Designing a minibinder against a ParB-like nuclease domain protein

The target is a ParB-like nuclease domain containing protein from unclassified Caudoviricetes.

Target sequence: MEQININDIVIPEWSFKNINVDDFKKLEKSITEKGQLKSIIVNRKKDGTYEVVDGKVVFSILKNLDINYVWCKVFKDLTEAECQLLYLQVDFYFENNYVQIAKALKRINKKISKYEITKFTVFSYDEVQELLLLNKFDFKKYQKEVPETSVNLF

Starting sequence of the 87-residue minibinder: HNFKDLSPEELRQLIREATEDFKRIMLEIFAEVKVKLTKKELREIERLARRLKKEAKSPEEVIEAFAKLFQKIMKGNKERVAAEAAQ

Folding the sequences together gives this model.
Amino acid sequence: MEQININDIVIPEWSFKNINVDDFKKLEKSITEKGQLKSIIVNRKKDGTYEVVDGKVVFSILKNLDINYVWCKVFKDLTEAECQLLYLQVDFYFENNYVQIAKALKRINKKISKYEITKFTVFSYDEVQELLLLNKFDFKKYQKEVPETSVNLF
Amino acid sequence: HNFKDLSPEELRQLIREATEDFKRIMLEIFAEVKVKLTKKELREIERLARRLKKEAKSPEEVIEAFAKLFQKIMKGNKERVAAEAAQ
């Protein structure tokens, strides 16, 4: 765990998260009153910049509070696909968001094989196949648009 | 769909439709991949469907609940197959 200069941290283009306005306000209040309680995950690039892998909401709040240094868990030289898989693994442990995992694995599997995915993640080959099968559900038919009460951080 | 424009009754109907669609699709997948459901698993699917139709507050809740049950049943099937192969 390291403190990283906030000006060296960037949010990559693949990075996306919507958060409910009420949940954002609760997190903002917590960070304002108690500071950063949990490190964010970043990937250090060869040019010396750090890309956010996980913790975009926390990062955005800290930036708005003019905080100069951010507590980070630092990985080095991960590819974009590896960063996305790392994010999905962390999200799976905390959110159990099978729909988002299934969608993301479908996109990632166009770029790297199921075998490569199993090597980087805790998912077995069979688990990757099963998660991909969830894409047979017609998610779009029943998923709502992003509501006006949501905050889009990017 | 923009669900904030739905009346409570329209939203409830959408939830019922989603519940039946995801149940049907899940059973189709199990047949396609040759998972043999136990009587307990079939009852669990029906119980989940009844609960979601009554208690779910959004179609997203239905989606996540069926995704979780699908993974649970797949894991149980693999464990049964592995146990049978070891005997």

All structures here are modelled, and all effects on binding are predicted from them rather than measured.

What happens on changing the binder's aspartate 21 to asparagine? The residue lies in helix 1 and has no assignable contacts, since the starting design cannot be placed reliably on the target. Predicted binding is unchanged. Removing this charge leaves the placement uncertain, and the start remains the best design so far.

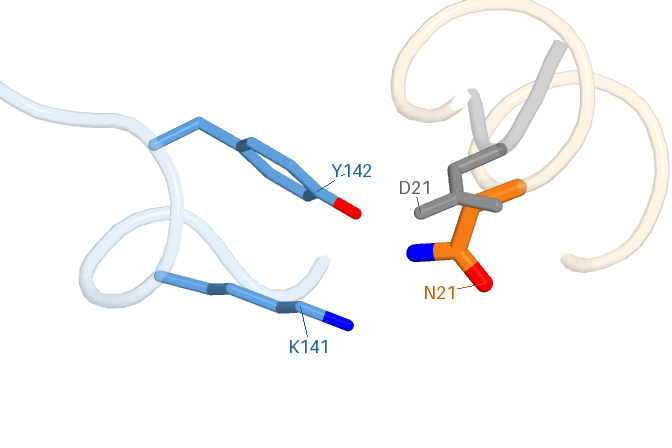
Aspartate 21 (gray) to asparagine (orange), with the target's Lys141 and Tyr142 in blue. Each close-up shows one of several predicted models, with close polar atoms joined by dashes; the description keeps to bonds found in a majority of the models.

What about glutamate 17 to serine, one turn earlier in the helix and also without defined partners? This design scores level with the start. The small, neutral side chain brings no clear binding mode, and it is not kept.

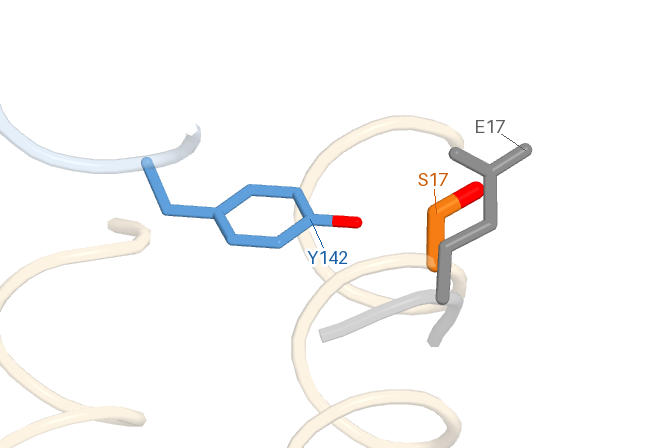
Glutamate 17 to serine, with the target's Tyr142.

How does helix 3, whose contacts are equally uncertain, respond to isoleucine 63 to alanine together with alanine 67 to isoleucine? Predicted binding stays about the same. Moving hydrophobic bulk one turn along does not settle the binder on the target, so the start is retained.

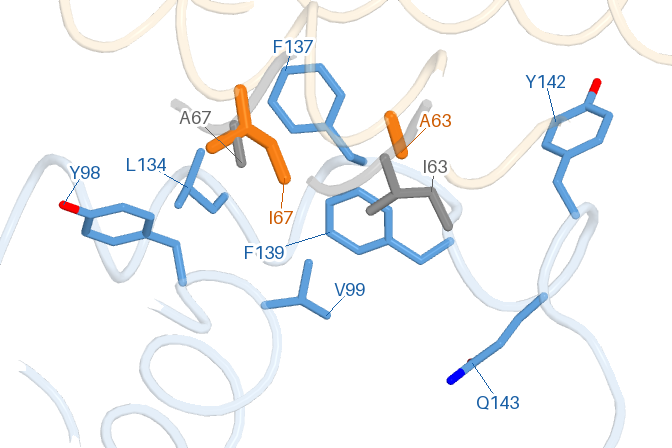
Isoleucine 63 to alanine and alanine 67 to isoleucine, with the target's Val99, Leu134, Phe139 and Tyr142.

Back in helix 1, what follows from isoleucine 25 to glutamine, again with no contacts to go on? Predicted binding is greatly improved, and this becomes the best design so far. The binder now has a well-defined position, with its Gln25 lying against the target's Phe137 and Asp138 and hydrogen bonding to the Asp138 backbone. An amide can pair with exposed loop backbone as isoleucine cannot, which probably helps fix the binder in place.

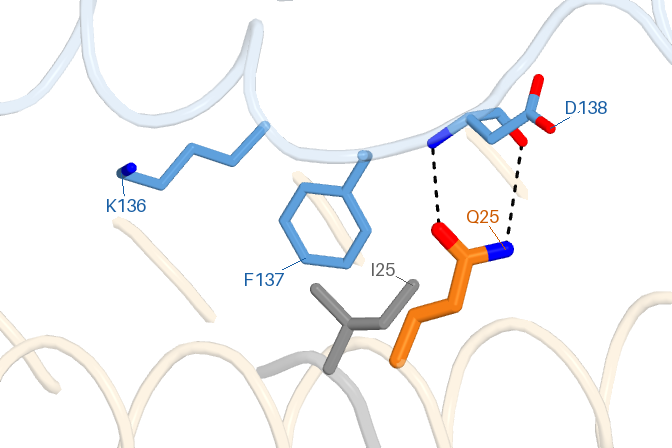
Isoleucine 25 to glutamine, with the target's Lys136, Phe137 and Asp138.

With Gln25 in place, what is the effect of lysine 68 to methionine and lysine 78 to tyrosine? In helix 3, the binder's Lys68 rests on the target's Tyr98, and its Lys78 forms a salt bridge with target Asp126. The pair is predicted to bind worse and is dropped. Met68 still touches Tyr98, and Tyr78 hydrogen bonds to Asp126. The cost may come from losing the charge pair, or the contacts of binder Glu64 with target Asn97 and Tyr98.

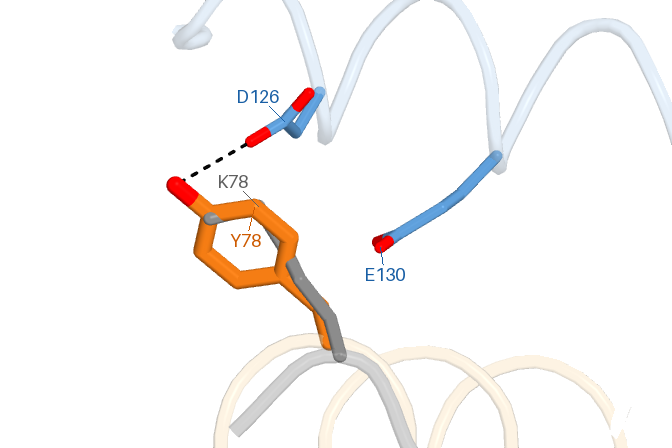
Lysine 78 to tyrosine, with the target's Asp126 and Glu130.

How does phenylalanine 70 to glycine fare? This helix 3 ring sits against the target's Leu133, Leu134 and Phe137. The design scores far below the best so far. Gly70 makes no lasting contact, and the binder's Ile63 loses target Tyr142. Removing the ring probably uncovers a hydrophobic patch, and glycine may also loosen the helix.

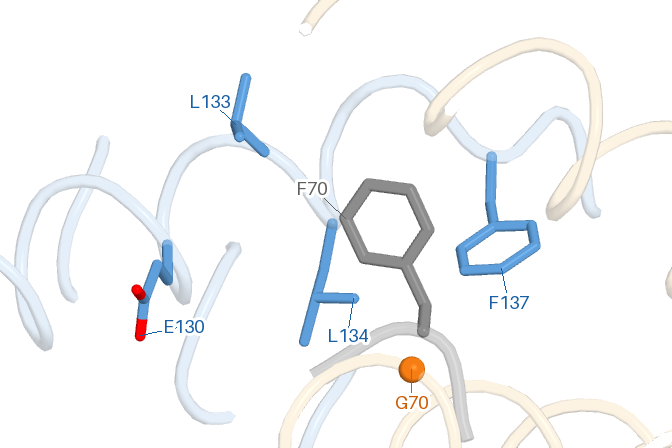
Phenylalanine 70 to glycine, with the target's Leu133, Leu134 and Phe137.

What comes of glutamate 32 to histidine with isoleucine 63 to asparagine? The binder's Glu32, in helix 1, pairs with target Lys136, while its Ile63 nestles among target Val99, Phe139, Tyr142 and Gln143. Predicted binding is sharply reduced, and the binder can no longer be placed with confidence. An amide probably suits that largely hydrophobic site poorly, though the missing charge at position 32 could share the blame.

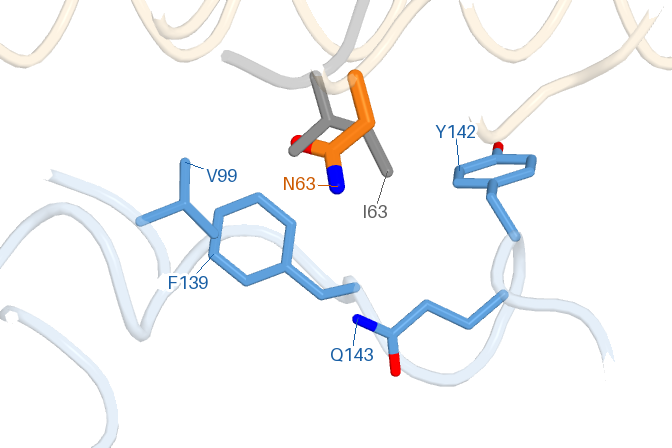
Isoleucine 63 to asparagine, with the target's Val99, Phe139, Tyr142 and Gln143.

What does lysine 68 to arginine do, where the lysine leans on the target's Tyr98? Predicted binding is unchanged, and lysine stays. Arg68 meets the same ring, suggesting that either long, positive side chain serves.

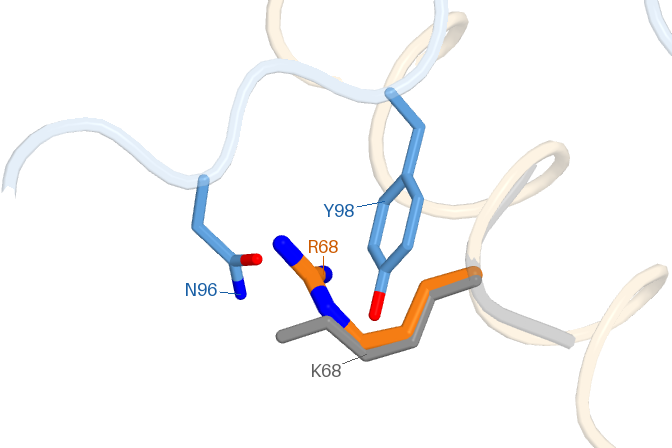
Lysine 68 to arginine, with the target's Asn96 and Tyr98.

How do aspartate 21 to glycine and phenylalanine 22 to alanine affect helix 1? The aspartate hydrogen bonds to the target's Tyr142, and the phenylalanine contacts target Phe137, Phe139 and Tyr142. The combination is computed to be unfavorable and is set aside. Gly21 only grazes Tyr142, Ala22 hardly reaches the two phenylalanines, and binder Ile63 parts from Tyr142. The small residues likely leave this aromatic loop poorly covered, although their effects cannot be separated.

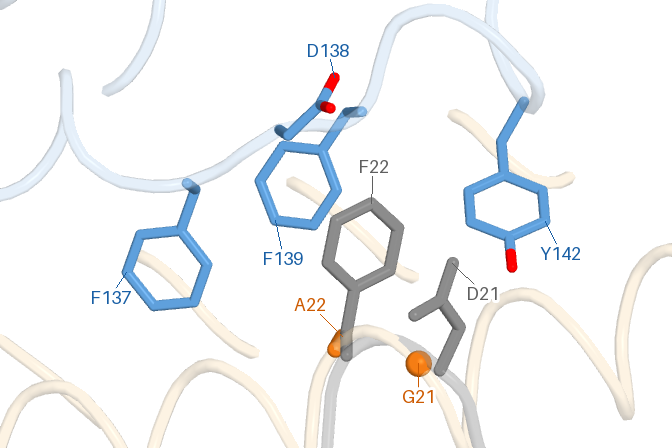
Aspartate 21 to glycine and phenylalanine 22 to alanine, with the target's Phe137, Phe139 and Tyr142.

And alanine 18 to isoleucine with glutamine 25 to tyrosine, in the same helix? The alanine touches the target's Tyr142, and the glutamine holds target Phe137 and Asp138. This design is predicted to bind much worse, and its position on the target becomes uncertain. Tyrosine, like isoleucine before it, probably cannot reproduce the glutamine's bond to the backbone. The larger Ile18 may also crowd Tyr142.

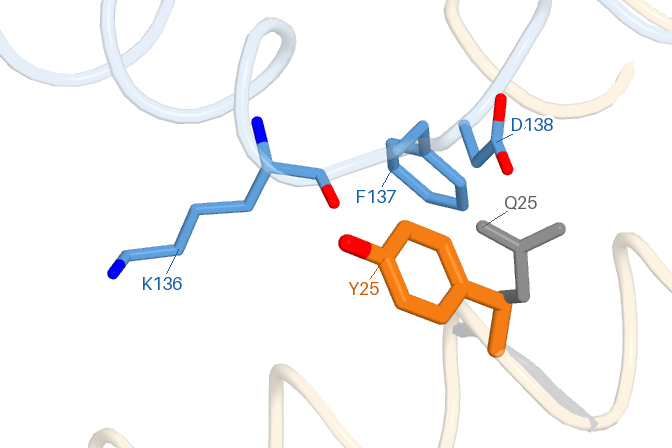
Glutamine 25 to tyrosine, overlaid on the earlier design's pose, with the target's Lys136, Phe137 and Asp138.

Where does a design with lysine 4 to aspartate and glutamine 71 to leucine rank? Lys4, in the binder's opening loop, has no regular partner. Its Gln71, in helix 3, touches the target's Tyr98, Glu130, Leu131 and Leu134 and hydrogen bonds to the Glu130 backbone. The design scores above the best so far and replaces it. Asp4 forms a salt bridge with target Lys144, Leu71 keeps the same neighbors without the hydrogen bond, and binder His1 gains contact with target Lys141. Both the new charge pair and a better hydrophobic match could contribute.

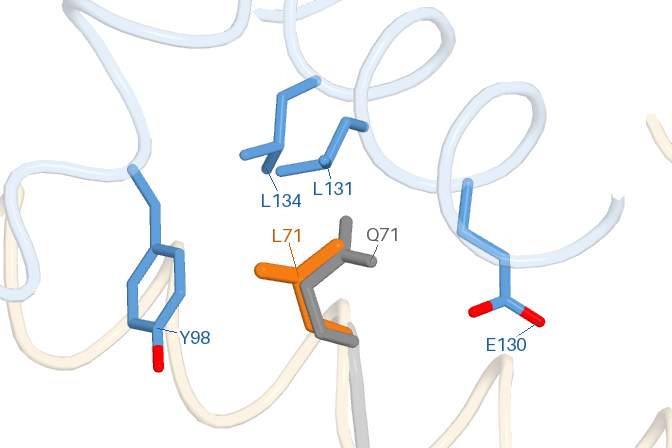
Glutamine 71 to leucine, with the target's Tyr98, Glu130, Leu131 and Leu134.

From there, what is the result of phenylalanine 22 to leucine and lysine 78 to arginine? The ring now lies against target Phe139 and Tyr142, while the lysine only brushes target Asp126, Gln129 and Glu130. Predicted binding is improved, and both substitutions are carried forward. Leu22 keeps both aromatic partners, and Arg78 rests on Asp126 and forms a salt bridge with Glu130. Arginine's reach may explain the gain, but neither change is tested alone. Binder Val33 also meets target Leu133, although it does so in some lower-scoring designs too.

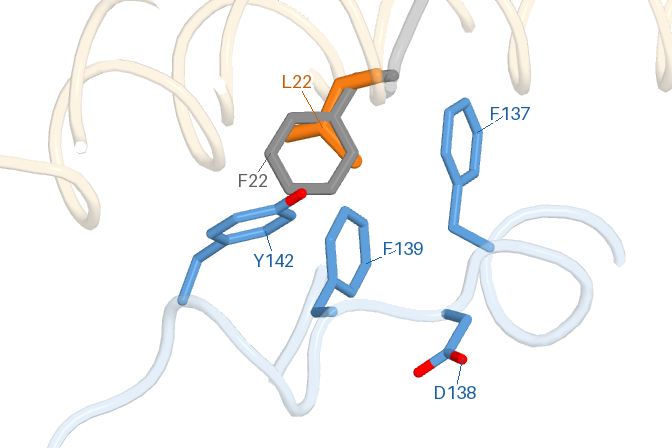
Phenylalanine 22 to leucine, with the target's Phe137, Phe139 and Tyr142.

What happens with aspartate 4 to tryptophan and glutamate 32 to aspartate? The old residues form salt bridges with the target's Lys144 and Lys136, respectively. The design scores about the same and is not adopted. Trp4 lies along Lys144, and Asp32 preserves its bridge. Packing against the lysine may make up for the lost charge pair at position 4.

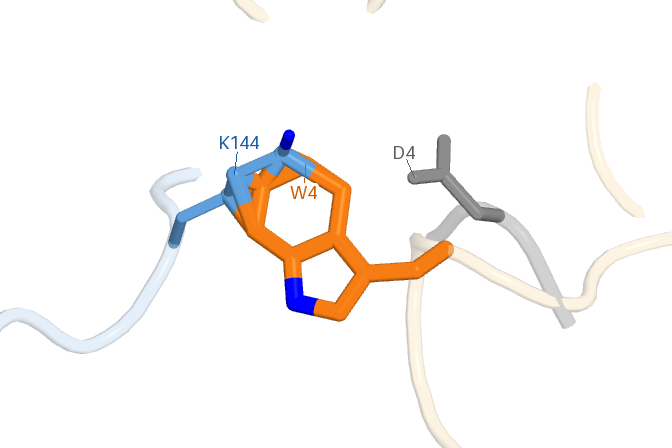
Aspartate 4 to tryptophan, with the target's Lys144.

At the binder's tip, how does histidine 1 to asparagine compare? The histidine touches target Lys141, and its backbone hydrogen bonds to that of target Glu145. Predicted binding is unchanged, so histidine remains. Asn1 keeps that bond and adds others to the backbone of target Lys140, Lys141 and Gln143. At an exposed chain end, such bonds may simply replace bonds to water.

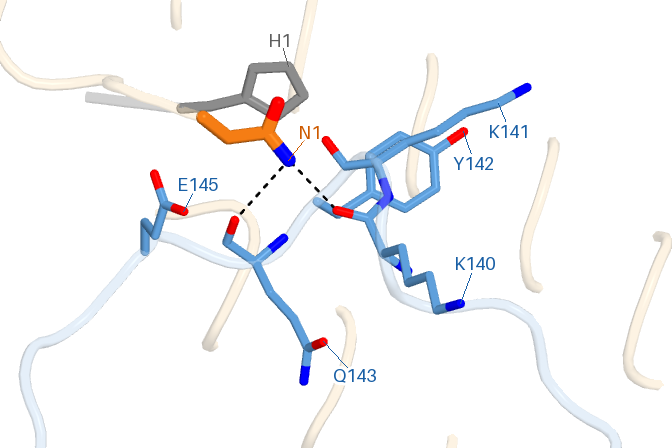
Histidine 1 to asparagine, with the target's Lys140, Lys141, Gln143 and Glu145.

What of phenylalanine 3 to methionine with aspartate 21 to histidine? The loop phenylalanine spans the target's Tyr142, Gln143 and Lys144, and the aspartate hydrogen bonds to Tyr142. The pair is computed to be neutral and is not kept. Met3 still covers Tyr142 and Gln143, and His21 supplies its own hydrogen bond, so the tyrosine appears similarly well held.

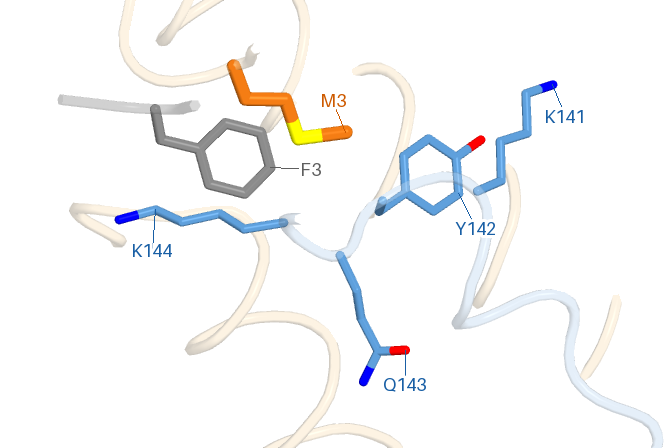
Phenylalanine 3 to methionine, with the target's Tyr142, Gln143 and Lys144.

How does the binder take histidine 1 to arginine and methionine 26 to glutamate? The histidine contacts target Lys141 and Glu145, and the helix 1 methionine touches target Phe137. Predicted binding holds level, and the best design so far stands. Arg1 only skims the target's loop, again suggesting that position 1 matters little. Glu26 still meets Phe137, perhaps through its nonpolar stem.

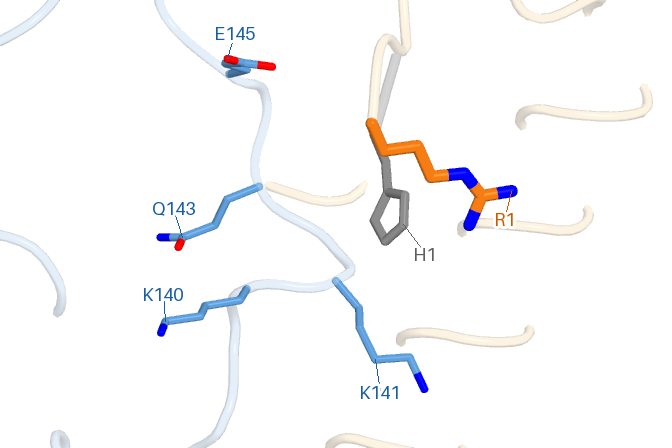
Histidine 1 to arginine, with the target's Lys141, Gln143 and Glu145.

What follows from phenylalanine 3 to leucine and leucine 71 to methionine? The ring covers target Tyr142 through Lys144, and the old leucine sits among target Tyr98, Glu130, Leu131 and Leu134. The design is predicted to bind about as well, and neither substitution is retained. Leu3 touches only Lys144, while Met71 keeps all the leucine's partners. Both positions seem to accept more than one hydrophobic shape.

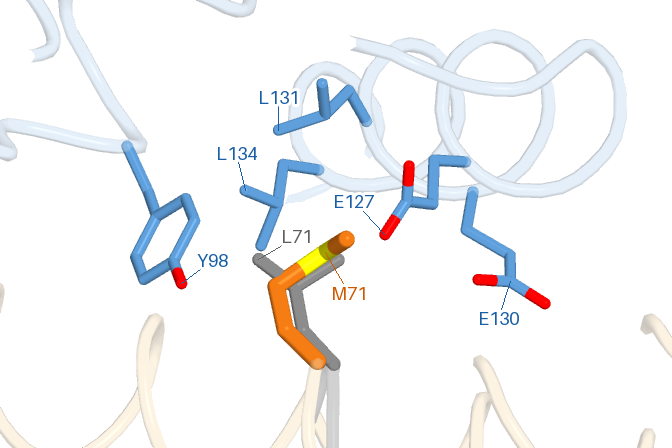
Leucine 71 to methionine, with the target's Tyr98, Glu130, Leu131 and Leu134.

How do aspartate 4 to lysine and alanine 67 to phenylalanine fare? The aspartate pairs with target Lys144, and the helix 3 alanine touches target Leu134. Predicted binding is unchanged, and the pair is left out. Phe67 reaches the target's Tyr98, Val99, Leu134, Phe137 and Phe139, but Lys4 finds no stable partner, and binder Leu22 loses Phe139 and Tyr142. The gains and losses may cancel.

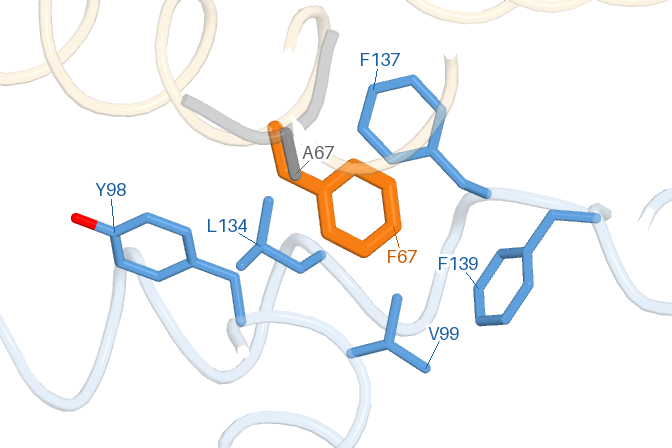
Alanine 67 to phenylalanine, with the target's Tyr98, Val99, Leu134, Phe137 and Phe139.

The best design overall differs from the start by Asp4, Leu22, Gln25, Leu71 and Arg78. It is predicted to bind far better, with a confidently modelled interface.

Final sequence: HNFDDLSPEELRQLIREATEDLKRQMLEIFAEVKVKLTKKELREIERLARRLKKEAKSPEEVIEAFAKLFLKIMKGNRERVAAEAAQ

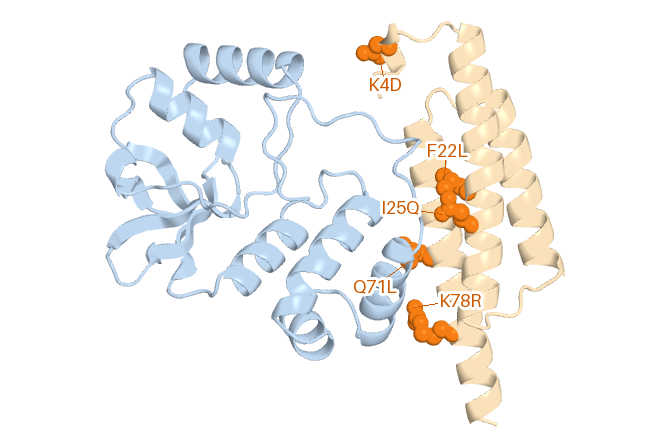
The final complex, with the target pale blue, the binder pale orange and the substituted side chains as orange spheres.

The predictions favor a binder that covers the target's Leu133, Leu134, Phe137, Phe139 and Tyr142 with helices 1 and 3, while a glutamine at binder position 25 bonds to the backbone of target Asp138. Single substitutions support that glutamine and the binder's Phe70 most clearly. Paired substitutions suggest sizeable hydrophobic side chains at binder positions 22, 63 and 71, a hydrogen bonding residue at 21, and perhaps a small one at 18.

At the rim, the favored design matches charges, with Arg78 facing the target's Asp126 and Glu130, and acidic residues at 32 and 4 facing its lysines. Binder positions 1, 3, 4, 26, 67 and 68 accept alternatives, and extra contacts there need not improve predicted binding. The predictions argue against isoleucine or tyrosine at 25 and glycine at 70, and, on the evidence of pairs, against stripping the side chains at 21 and 22 or putting a polar residue at 63.